The starting design is an antibody Fv directed at the thiamine biosynthesis protein ThiS of an Oceanospirillaceae bacterium.

Target sequence: MHIMLNAQPISTPDNVSLEAFLQQQSNLPDQFAIAVNQSFVAQSLYGATPLKNGDEIELLVPMQGG

Starting design: VH: EVQLVESGGGLVQPGGSLRLSCAASGFTFSISDMHWVRQSPGKGLEWVARIDPELGDTRYADSVKGRFTISADTSKNTAYLQMNSLRAEDTAIYYCSREKFPGPRSLDYWGQGTLVTVSS VL: DIQMTQSPILLSASVGDRVTITCRASQDNIRWVAWYQQRTNGSPRLLIYSASRLQSGVPSRFSGSRSGTDFTLTISSLQPEDEADYYCQQLSSLGGTFGAGTKVEIK

Modelled complex:
Amino acid sequence: MHIMLNAQPISTPDNVSLEAFLQQQSNLPDQFAIAVNQSFVAQSLYGATPLKNGDEIELLVPMQGG
Amino acid sequence: EVQLVESGGGLVQPGGSLRLSCAASGFTFSISDMHWVRQSPGKGLEWVARIDPELGDTRYADSVKGRFTISADTSKNTAYLQMNSLRAEDTAIYYCSREKFPGPRSLDYWGQGTLVTVSS
Amino acid sequence: DIQMTQSPILLSASVGDRVTITCRASQDNIRWVAWYQQRTNGSPRLLIYSASRLQSGVPSRFSGSRSGTDFTLTISSLQPEDEADYYCQQLSSLGGTFGAGTKVEIK
Repeated sequence: MHIMLNAQPISTPDNVSLEAFLQQQSNLPDQFAIAVNQSFVAQSLYGATPLKNGDEIELLVPMQGG
Repeated sequence: EVQLVESGGGLVQPGGSLRLSCAASGFTFSISDMHWVRQSPGKGLEWVARIDPELGDTRYADSVKGRFTISADTSKNTAYLQMNSLRAEDTAIYYCSREKFPGPRSLDYWGQGTLVTVSS
Repeated sequence: DIQMTQSPILLSASVGDRVTITCRASQDNIRWVAWYQQRTNGSPRLLIYSASRLQSGVPSRFSGSRSGTDFTLTISSLQPEDEADYYCQQLSSLGGTFGAGTKVEIK
């Protein structure tokens, strides 16, 4: 299936969770948060979040507050 | 600085109960998953349980399911491990640890541990 | 379910030696592997996370790598203070698994 990661299409096996998908990405920043289809996903829930063909994943880098 | 301080360990008979506490400071407690990890004397590390303090989502190792309950009180910045129906094999030092957030998972801060001894 | 097979169980080496510890994951989708050091009577200390990223404050002689399901911790030049037990761990939202540990002794 195809998943959009920050607007770039990525081929991935069918029936992967968000957590399995993230672990396959070699270029993840040191810190990030995740939204799937514009909804934030808590890190504790990554493994319980199934992905579907055409899902849009936003990898968000946290801003340091001042 | 980040600090985790475990308490509540002690000597208990088989079948008994104990409640461990992990007092946290130096970080935003509600955003980091909290873990319990145990180590039997002279043995390796064994993961026990995890909680998301904000959502209340929990996970347990198979060896403790149905006997142990992890909980958190965000108003006190404290995680708990309620241990019931204790067995001799539960004898261990129990550590609490913080999961690194955000980013790839790891346990970046650990407490000093508290000893639980289950013996007749 | 997920197992981390760590080797060797015991490693004896001299100061200045390059030492290598290996963990094999039972599944090929595991990438978030951490390495911990535990000195005698101490708590575990994070060394490496995400297979190869060095934790802040950890000496640069420590490094980690992944090749397929094999994860490696390397100490490029063993120091006396590196005498400790070392553990790998995979960690997910569903739980975590530690390797059995490696005791590193100084000759």

All structures and binding outcomes described here are computational estimates, and none has been measured. Residues are numbered sequentially along each chain, without a standard antibody scheme.

The heavy-chain CDR-H2 loop lies against the target helix bearing Ser44 and Leu45, while CDR-H3 reaches target Gln43, Glu19 and the loop residues Gln31 and Phe32. Light-chain Arg31 and Trp32 rest on another target helix around Gln23, light-chain Tyr49 and Arg53 hold target Asp30, and light-chain Ser93 sits between target Glu19 and Ser44. This design is the first template, the running best on which each variant is built and against which it is judged.

## Heavy-chain arginine 50 to aspartate

The first edit changes heavy-chain arginine 50 to aspartate in CDR-H2, where the arginine only grazes target Ser44. It is predicted to weaken binding and is set aside. The variant cannot be placed reliably on the target, so its contacts are unknown. Shortening the side chain and reversing its charge may unsettle a loop already rich in acidic residues.

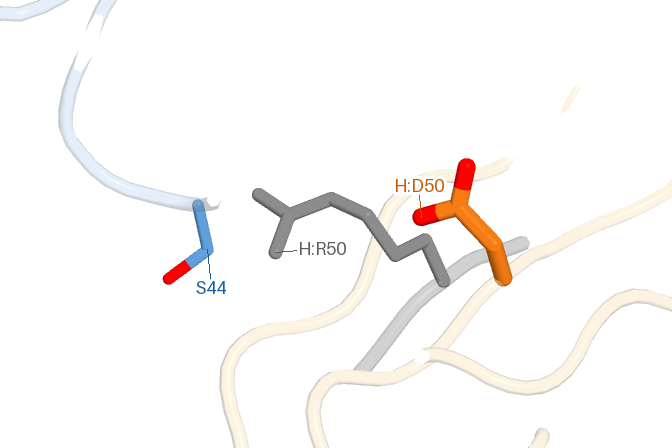
Heavy-chain arginine 50 to aspartate near target Ser44, with the old side chain gray, the new one orange and target residues blue. In every panel, a dashed line is a polar contact in that particular model; a bond that most other predictions lack is treated as absent in the text.

## Heavy-chain leucine 55 to methionine

Changing heavy-chain leucine 55 to methionine alters the CDR-H2 side chain resting against target Leu45. Binding is predicted to weaken, and leucine stays. No dependable bound structure emerges, but a compact, branched side chain may suit this hydrophobic contact better than a flexible one.

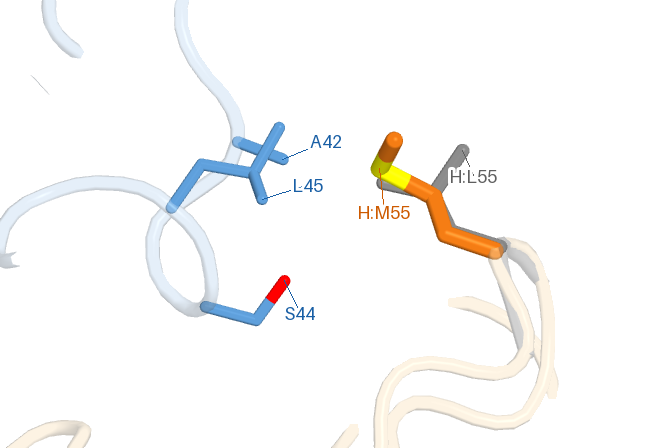
Heavy-chain leucine 55 to methionine, with target Ala42, Ser44 and Leu45.

## Heavy-chain phenylalanine 101 to methionine

In CDR-H3, the edit of heavy-chain phenylalanine 101 to methionine replaces a ring lying against target Gln43. This is predicted to strengthen binding, and the variant becomes the template. Methionine meets the same glutamine, so no new partner explains the gain. Its flexible chain may simply settle more easily than the rigid ring.

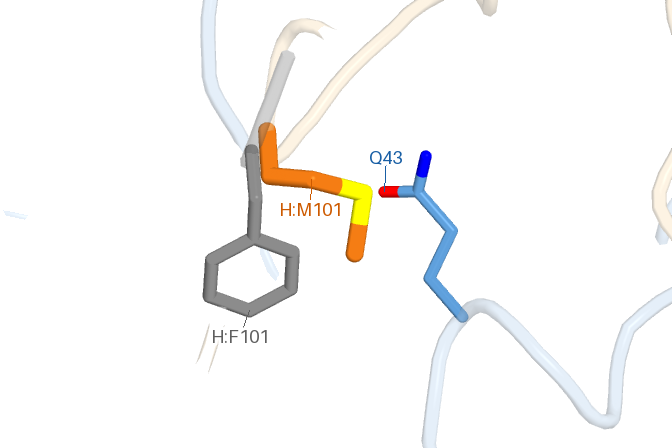
Heavy-chain phenylalanine 101 to methionine, beside target Gln43.

## Heavy-chain proline 104 to asparagine

This variant converts heavy-chain proline 104 to asparagine, at a point where CDR-H3 leans on target Phe32. The change is predicted to weaken binding and is dropped. How the variant would sit is uncertain. Proline both restricts the backbone and offers a nonpolar face to an aromatic ring, and asparagine probably serves neither role as well.

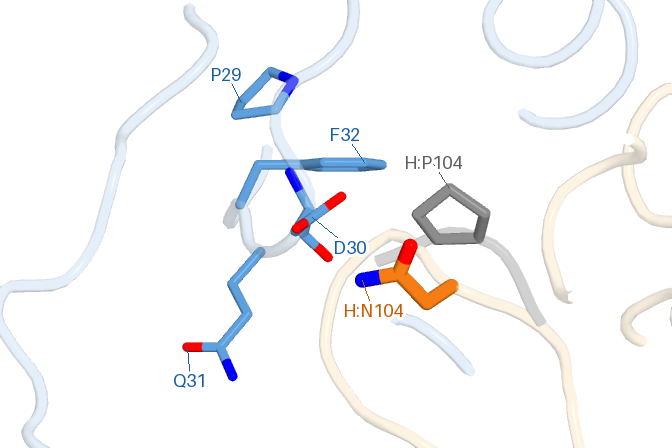
Heavy-chain proline 104 to asparagine, overlaid on the template's pose, with target Pro29, Asp30, Gln31 and Phe32.

## Heavy-chain aspartate 52 to arginine

The edit of heavy-chain aspartate 52 to arginine replaces a CDR-H2 residue that nestles against target Ser44 and hydrogen-bonds to it. Predicted binding weakens greatly, so aspartate remains. The variant has no trustworthy placement. Arginine is long and positive, and likely cannot stand in for a short carboxylate accepting a hydrogen bond from serine.

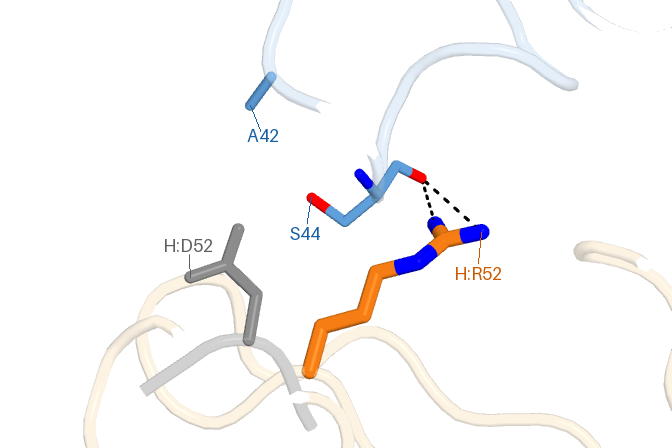
Heavy-chain aspartate 52 to arginine, with target Ala42 and Ser44.

## Heavy-chain methionine 101 to lysine

Changing heavy-chain methionine 101 to lysine puts a charge on the side chain that contacts target Gln43. Predicted binding is essentially unchanged, and the template keeps methionine. Lysine also lies against that glutamine. With phenylalanine less favorable than methionine, the position seems to prefer a flexible, unbranched chain, whether neutral or positive.

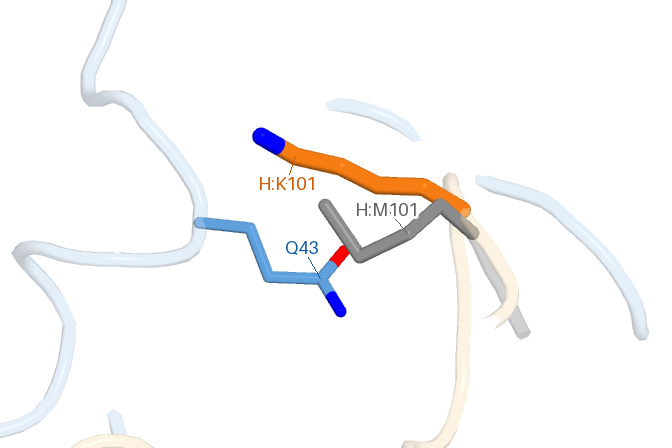
Heavy-chain methionine 101 to lysine, beside target Gln43.

## Light-chain arginine 53 to leucine

The next edit takes light-chain arginine 53 to leucine. This framework arginine forms a salt bridge with target Asp30 and hydrogen-bonds to the backbone of target Leu28 and Pro29. The substitution is predicted to weaken binding and is not kept. Its bound arrangement is unresolved, but a leucine side chain can supply neither interaction, which plausibly explains the loss.

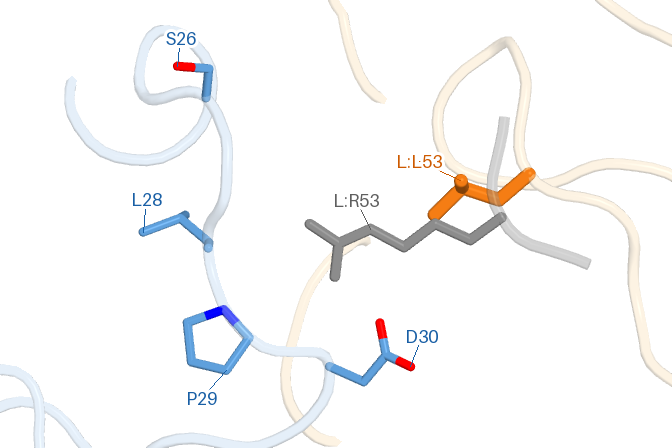
Light-chain arginine 53 to leucine, with target Ser26, Leu28, Pro29 and Asp30.

## Light-chain serine 93 to leucine

In CDR-L3, the edit is light-chain serine 93 to leucine. The serine hydrogen-bonds to target Glu19 through both backbone and side chain, bonds to the backbone of target Gly47, and touches target Ser44. Leucine is predicted to weaken binding severely and is discarded. No reliable complex is obtained; a bulky side chain without a hydroxyl probably fits poorly in this polar niche.

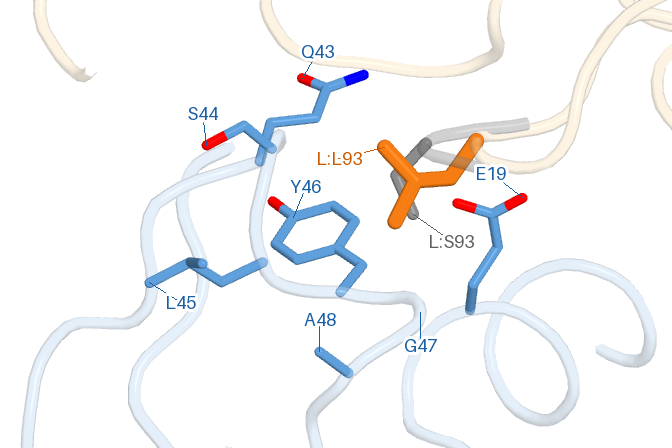
Light-chain serine 93 to leucine, with target Glu19 and Gln43 through Ala48.

## Heavy-chain aspartate 108 to glutamate

Changing heavy-chain aspartate 108 to glutamate lengthens a CDR-H3 residue that has no consistent contact with the target. The edit is predicted to strengthen binding and joins heavy-chain Met101 in the template.

Glutamate makes no lasting contact either, but the loop's other contacts shift. Heavy-chain Met101 moves from target Gln43 to Gln31. Heavy-chain Pro102 gives up its packing against target Gln31 and Phe32, instead resting on Gln43 and forming a backbone-to-backbone hydrogen bond with Phe32. The benefit is therefore probably indirect, arising from how the loop is held.

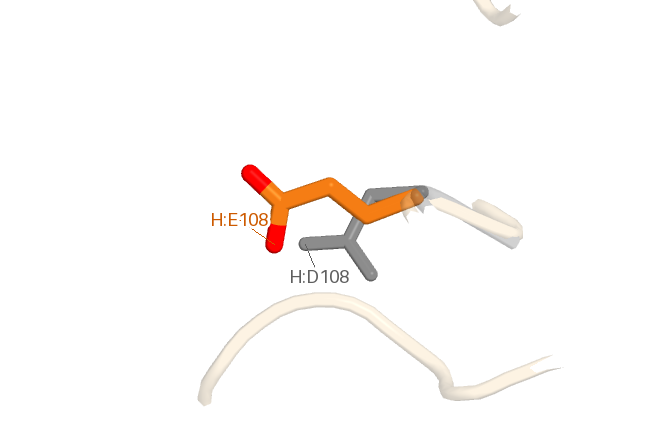
Heavy-chain aspartate 108 to glutamate, with no target residue near enough to be drawn.

## Heavy-chain proline 102 to phenylalanine

The edit of heavy-chain proline 102 to phenylalanine replaces the residue now bonded to the backbone of target Phe32 and resting on target Gln43. Binding is predicted to weaken, so proline stays. Phenylalanine lies against target Gln31, and its backbone hydrogen-bonds to Gln43 instead of Phe32. Heavy-chain Met101 loses target Gln31 and heavy-chain Pro104 loses target Asp30, although light-chain Arg53 gains a bond to the backbone of target Pro29. The large ring may displace its neighbors.

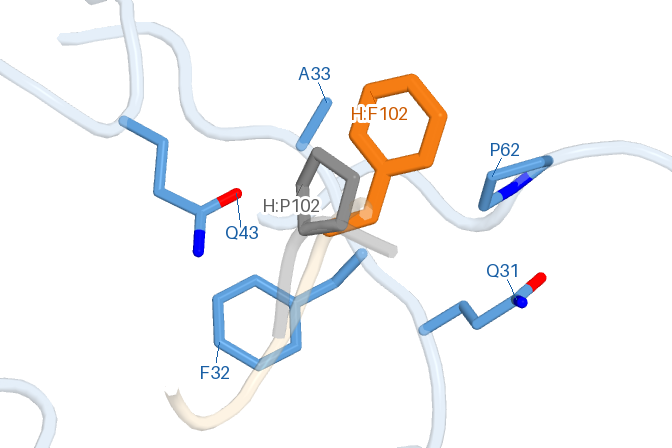
Heavy-chain proline 102 to phenylalanine, with target Gln31, Phe32, Ala33, Gln43 and Pro62.

## Light-chain asparagine 29 to threonine

In CDR-L1, changing light-chain asparagine 29 to threonine affects a residue that only brushes target Ala20 and Gln23. The variant is predicted to strengthen binding and becomes the template, carrying both earlier heavy-chain edits. Threonine is just as peripheral, lightly touching target Gln23 and Gln24, so the contacts do not explain the improvement.

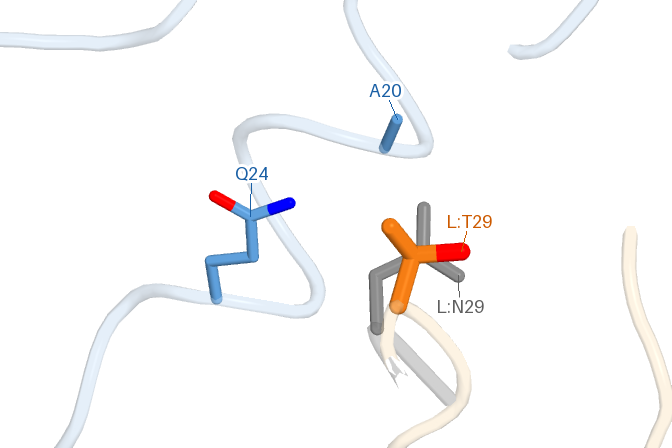
Light-chain asparagine 29 to threonine, with target Ala20 and Gln24.

## Light-chain serine 93 to threonine

The edit of light-chain serine 93 to threonine adds a methyl group to the residue that hydrogen-bonds to target Glu19 and Gly47 and touches Ser44. It is predicted to weaken binding sharply and is rejected.

Threonine preserves those contacts and also presses against target Glu19. Elsewhere, heavy-chain Glu99 and Gly103 gain hydrogen bonds to target Gln43, while light-chain Leu94 leaves target Gly47 and heavy-chain Pro104 leaves target Asp30. These exchanges do not clearly account for so large a loss. Together with the leucine variant, the result suggests that the site tolerates little beyond serine's size, even when a hydroxyl remains.

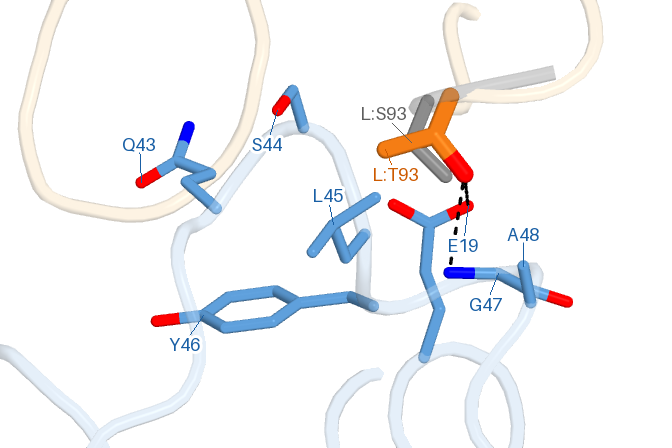
Light-chain serine 93 to threonine, with target Glu19 and Gln43 through Ala48.

## Heavy-chain glycine 103 to phenylalanine

Changing heavy-chain glycine 103 to phenylalanine adds a ring where the template's CDR-H3 skims target Asp30, Gln31, Phe32 and Gln43. Predicted binding weakens greatly, and glycine is retained. The ring does reach target Leu28, Asp30 and Phe32, but its neighbors rearrange. Heavy-chain Met101 returns to target Gln43, and heavy-chain Pro102 returns to target Gln31, losing its backbone bond with Phe32. The added packing apparently costs a loop shape that glycine permits.

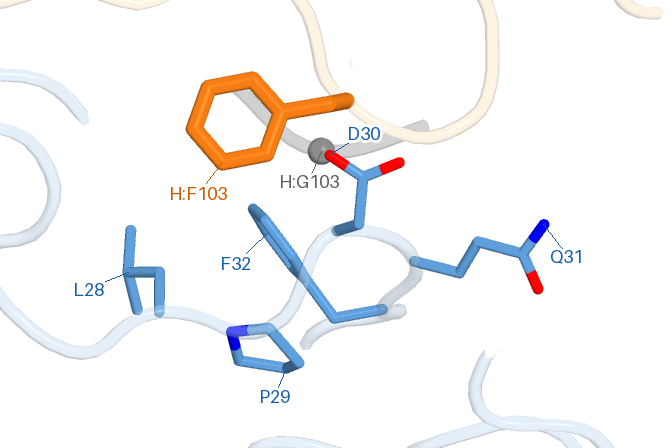
Heavy-chain glycine 103 to phenylalanine, with target Leu28 through Phe32.

## Heavy-chain aspartate 57 to leucine

This variant takes heavy-chain aspartate 57 to leucine in CDR-H2, where the aspartate makes only glancing contact with target Ser44 and Leu45. The edit is predicted to weaken binding substantially and is not adopted. Leucine makes a hydrophobic contact with target Leu45, and hydrogen bonds appear elsewhere to target Gln43 and Pro29. However, heavy-chain Pro102, heavy-chain Pro104 and light-chain Leu94 lose their packing against target Gln43, Asp30 and Gly47, respectively. Such scattered changes suggest that the whole Fv sits less favorably.

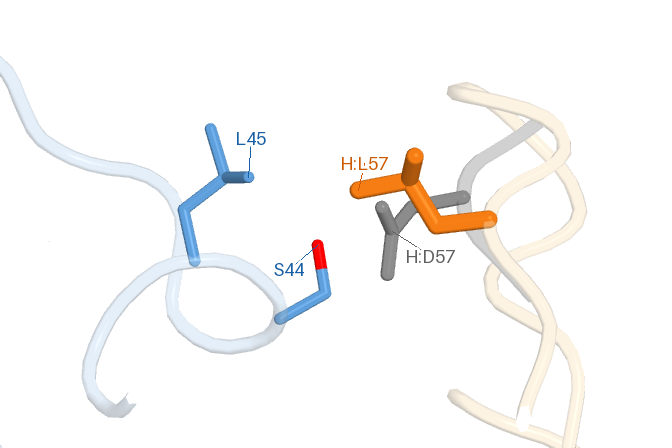
Heavy-chain aspartate 57 to leucine, with target Ser44 and Leu45.

## Heavy-chain proline 102 to leucine

The edit of heavy-chain proline 102 to leucine revisits the residue that pairs with the backbone of target Phe32 and touches target Gln43. Binding is predicted to stay about the same, and the template keeps proline. Like phenylalanine, leucine contacts target Gln31 and bonds through its backbone to Gln43. Heavy-chain Met101 again loses target Gln31, and heavy-chain Pro104 now loses target Phe32. Proline's backbone bond thus appears replaceable, and phenylalanine's penalty more likely reflects its size or shape.

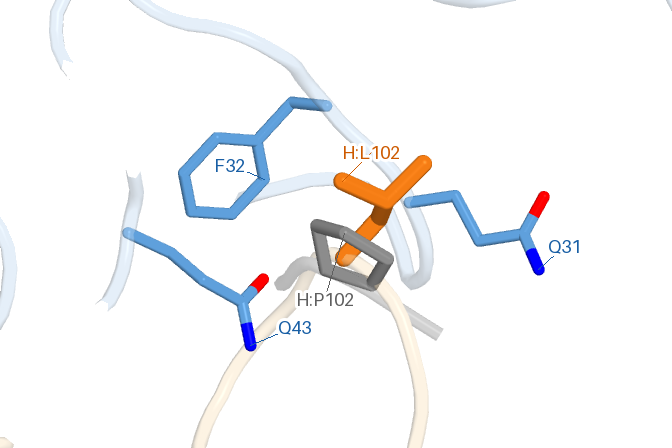
Heavy-chain proline 102 to leucine, with target Gln31, Phe32 and Gln43.

## Heavy-chain arginine 105 to lysine

Changing heavy-chain arginine 105 to lysine alters the CDR-H3 residue that forms a salt bridge with target Glu19 and hydrogen-bonds to the backbone of target Gln43. This is predicted to weaken binding, so arginine remains. Lysine keeps both interactions, and heavy-chain Glu99 gains a bond to target Gln43. Yet heavy-chain Met101, Pro102 and Pro104 lose contacts with target Gln31, Phe32 and Asp30, respectively. Arginine's longer reach and broad guanidinium group may anchor the loop in a position that lysine cannot reproduce.

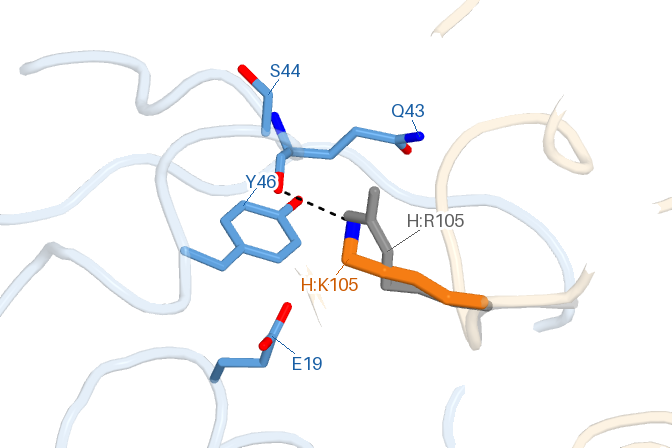
Heavy-chain arginine 105 to lysine, with target Glu19, Gln43, Ser44 and Tyr46.

## The resulting design

The best design combines heavy-chain phenylalanine 101 to methionine, heavy-chain aspartate 108 to glutamate and light-chain asparagine 29 to threonine. Together these edits are predicted to strengthen binding greatly over the start, and the modelled interface is of moderate confidence.

Final design: VH: EVQLVESGGGLVQPGGSLRLSCAASGFTFSISDMHWVRQSPGKGLEWVARIDPELGDTRYADSVKGRFTISADTSKNTAYLQMNSLRAEDTAIYYCSREKMPGPRSLEYWGQGTLVTVSS VL: DIQMTQSPILLSASVGDRVTITCRASQDTIRWVAWYQQRTNGSPRLLIYSASRLQSGVPSRFSGSRSGTDFTLTISSLQPEDEADYYCQQLSSLGGTFGAGTKVEIK

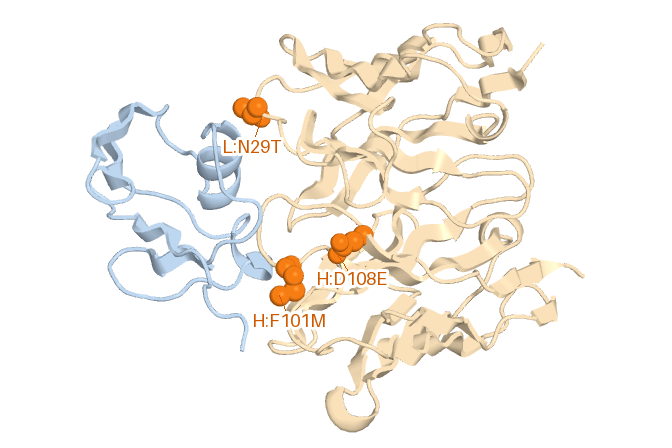
The whole final complex, with the target pale blue, the binder pale orange and the side chains that differ from the start as orange spheres.

Against this face of ThiS, the predictions favor closely fitted polar anchors. Target Glu19 is best served by arginine at heavy-chain 105 and a small serine at light-chain 93, target Ser44 by the short carboxylate of heavy-chain Asp52, and target Asp30 by the positive charge of light-chain Arg53. Compact nonpolar residues, heavy-chain Leu55 and Pro104, suit target Leu45 and Phe32. Light-chain Trp32 and Tyr49 also carry the interface, although no variant tests them.

Around these anchors, the predictions favor a flexible, unbranched side chain at heavy-chain 101, proline or leucine at 102 and glycine at 103. At the margins they prefer heavy-chain Arg50, Asp57 and Glu108 and light-chain Thr29. They disfavor removing or reversing the anchoring charges, enlarging light-chain Ser93, placing phenylalanine at heavy-chain 101 to 103, and adding hydrophobic contact at the expense of the surrounding fit.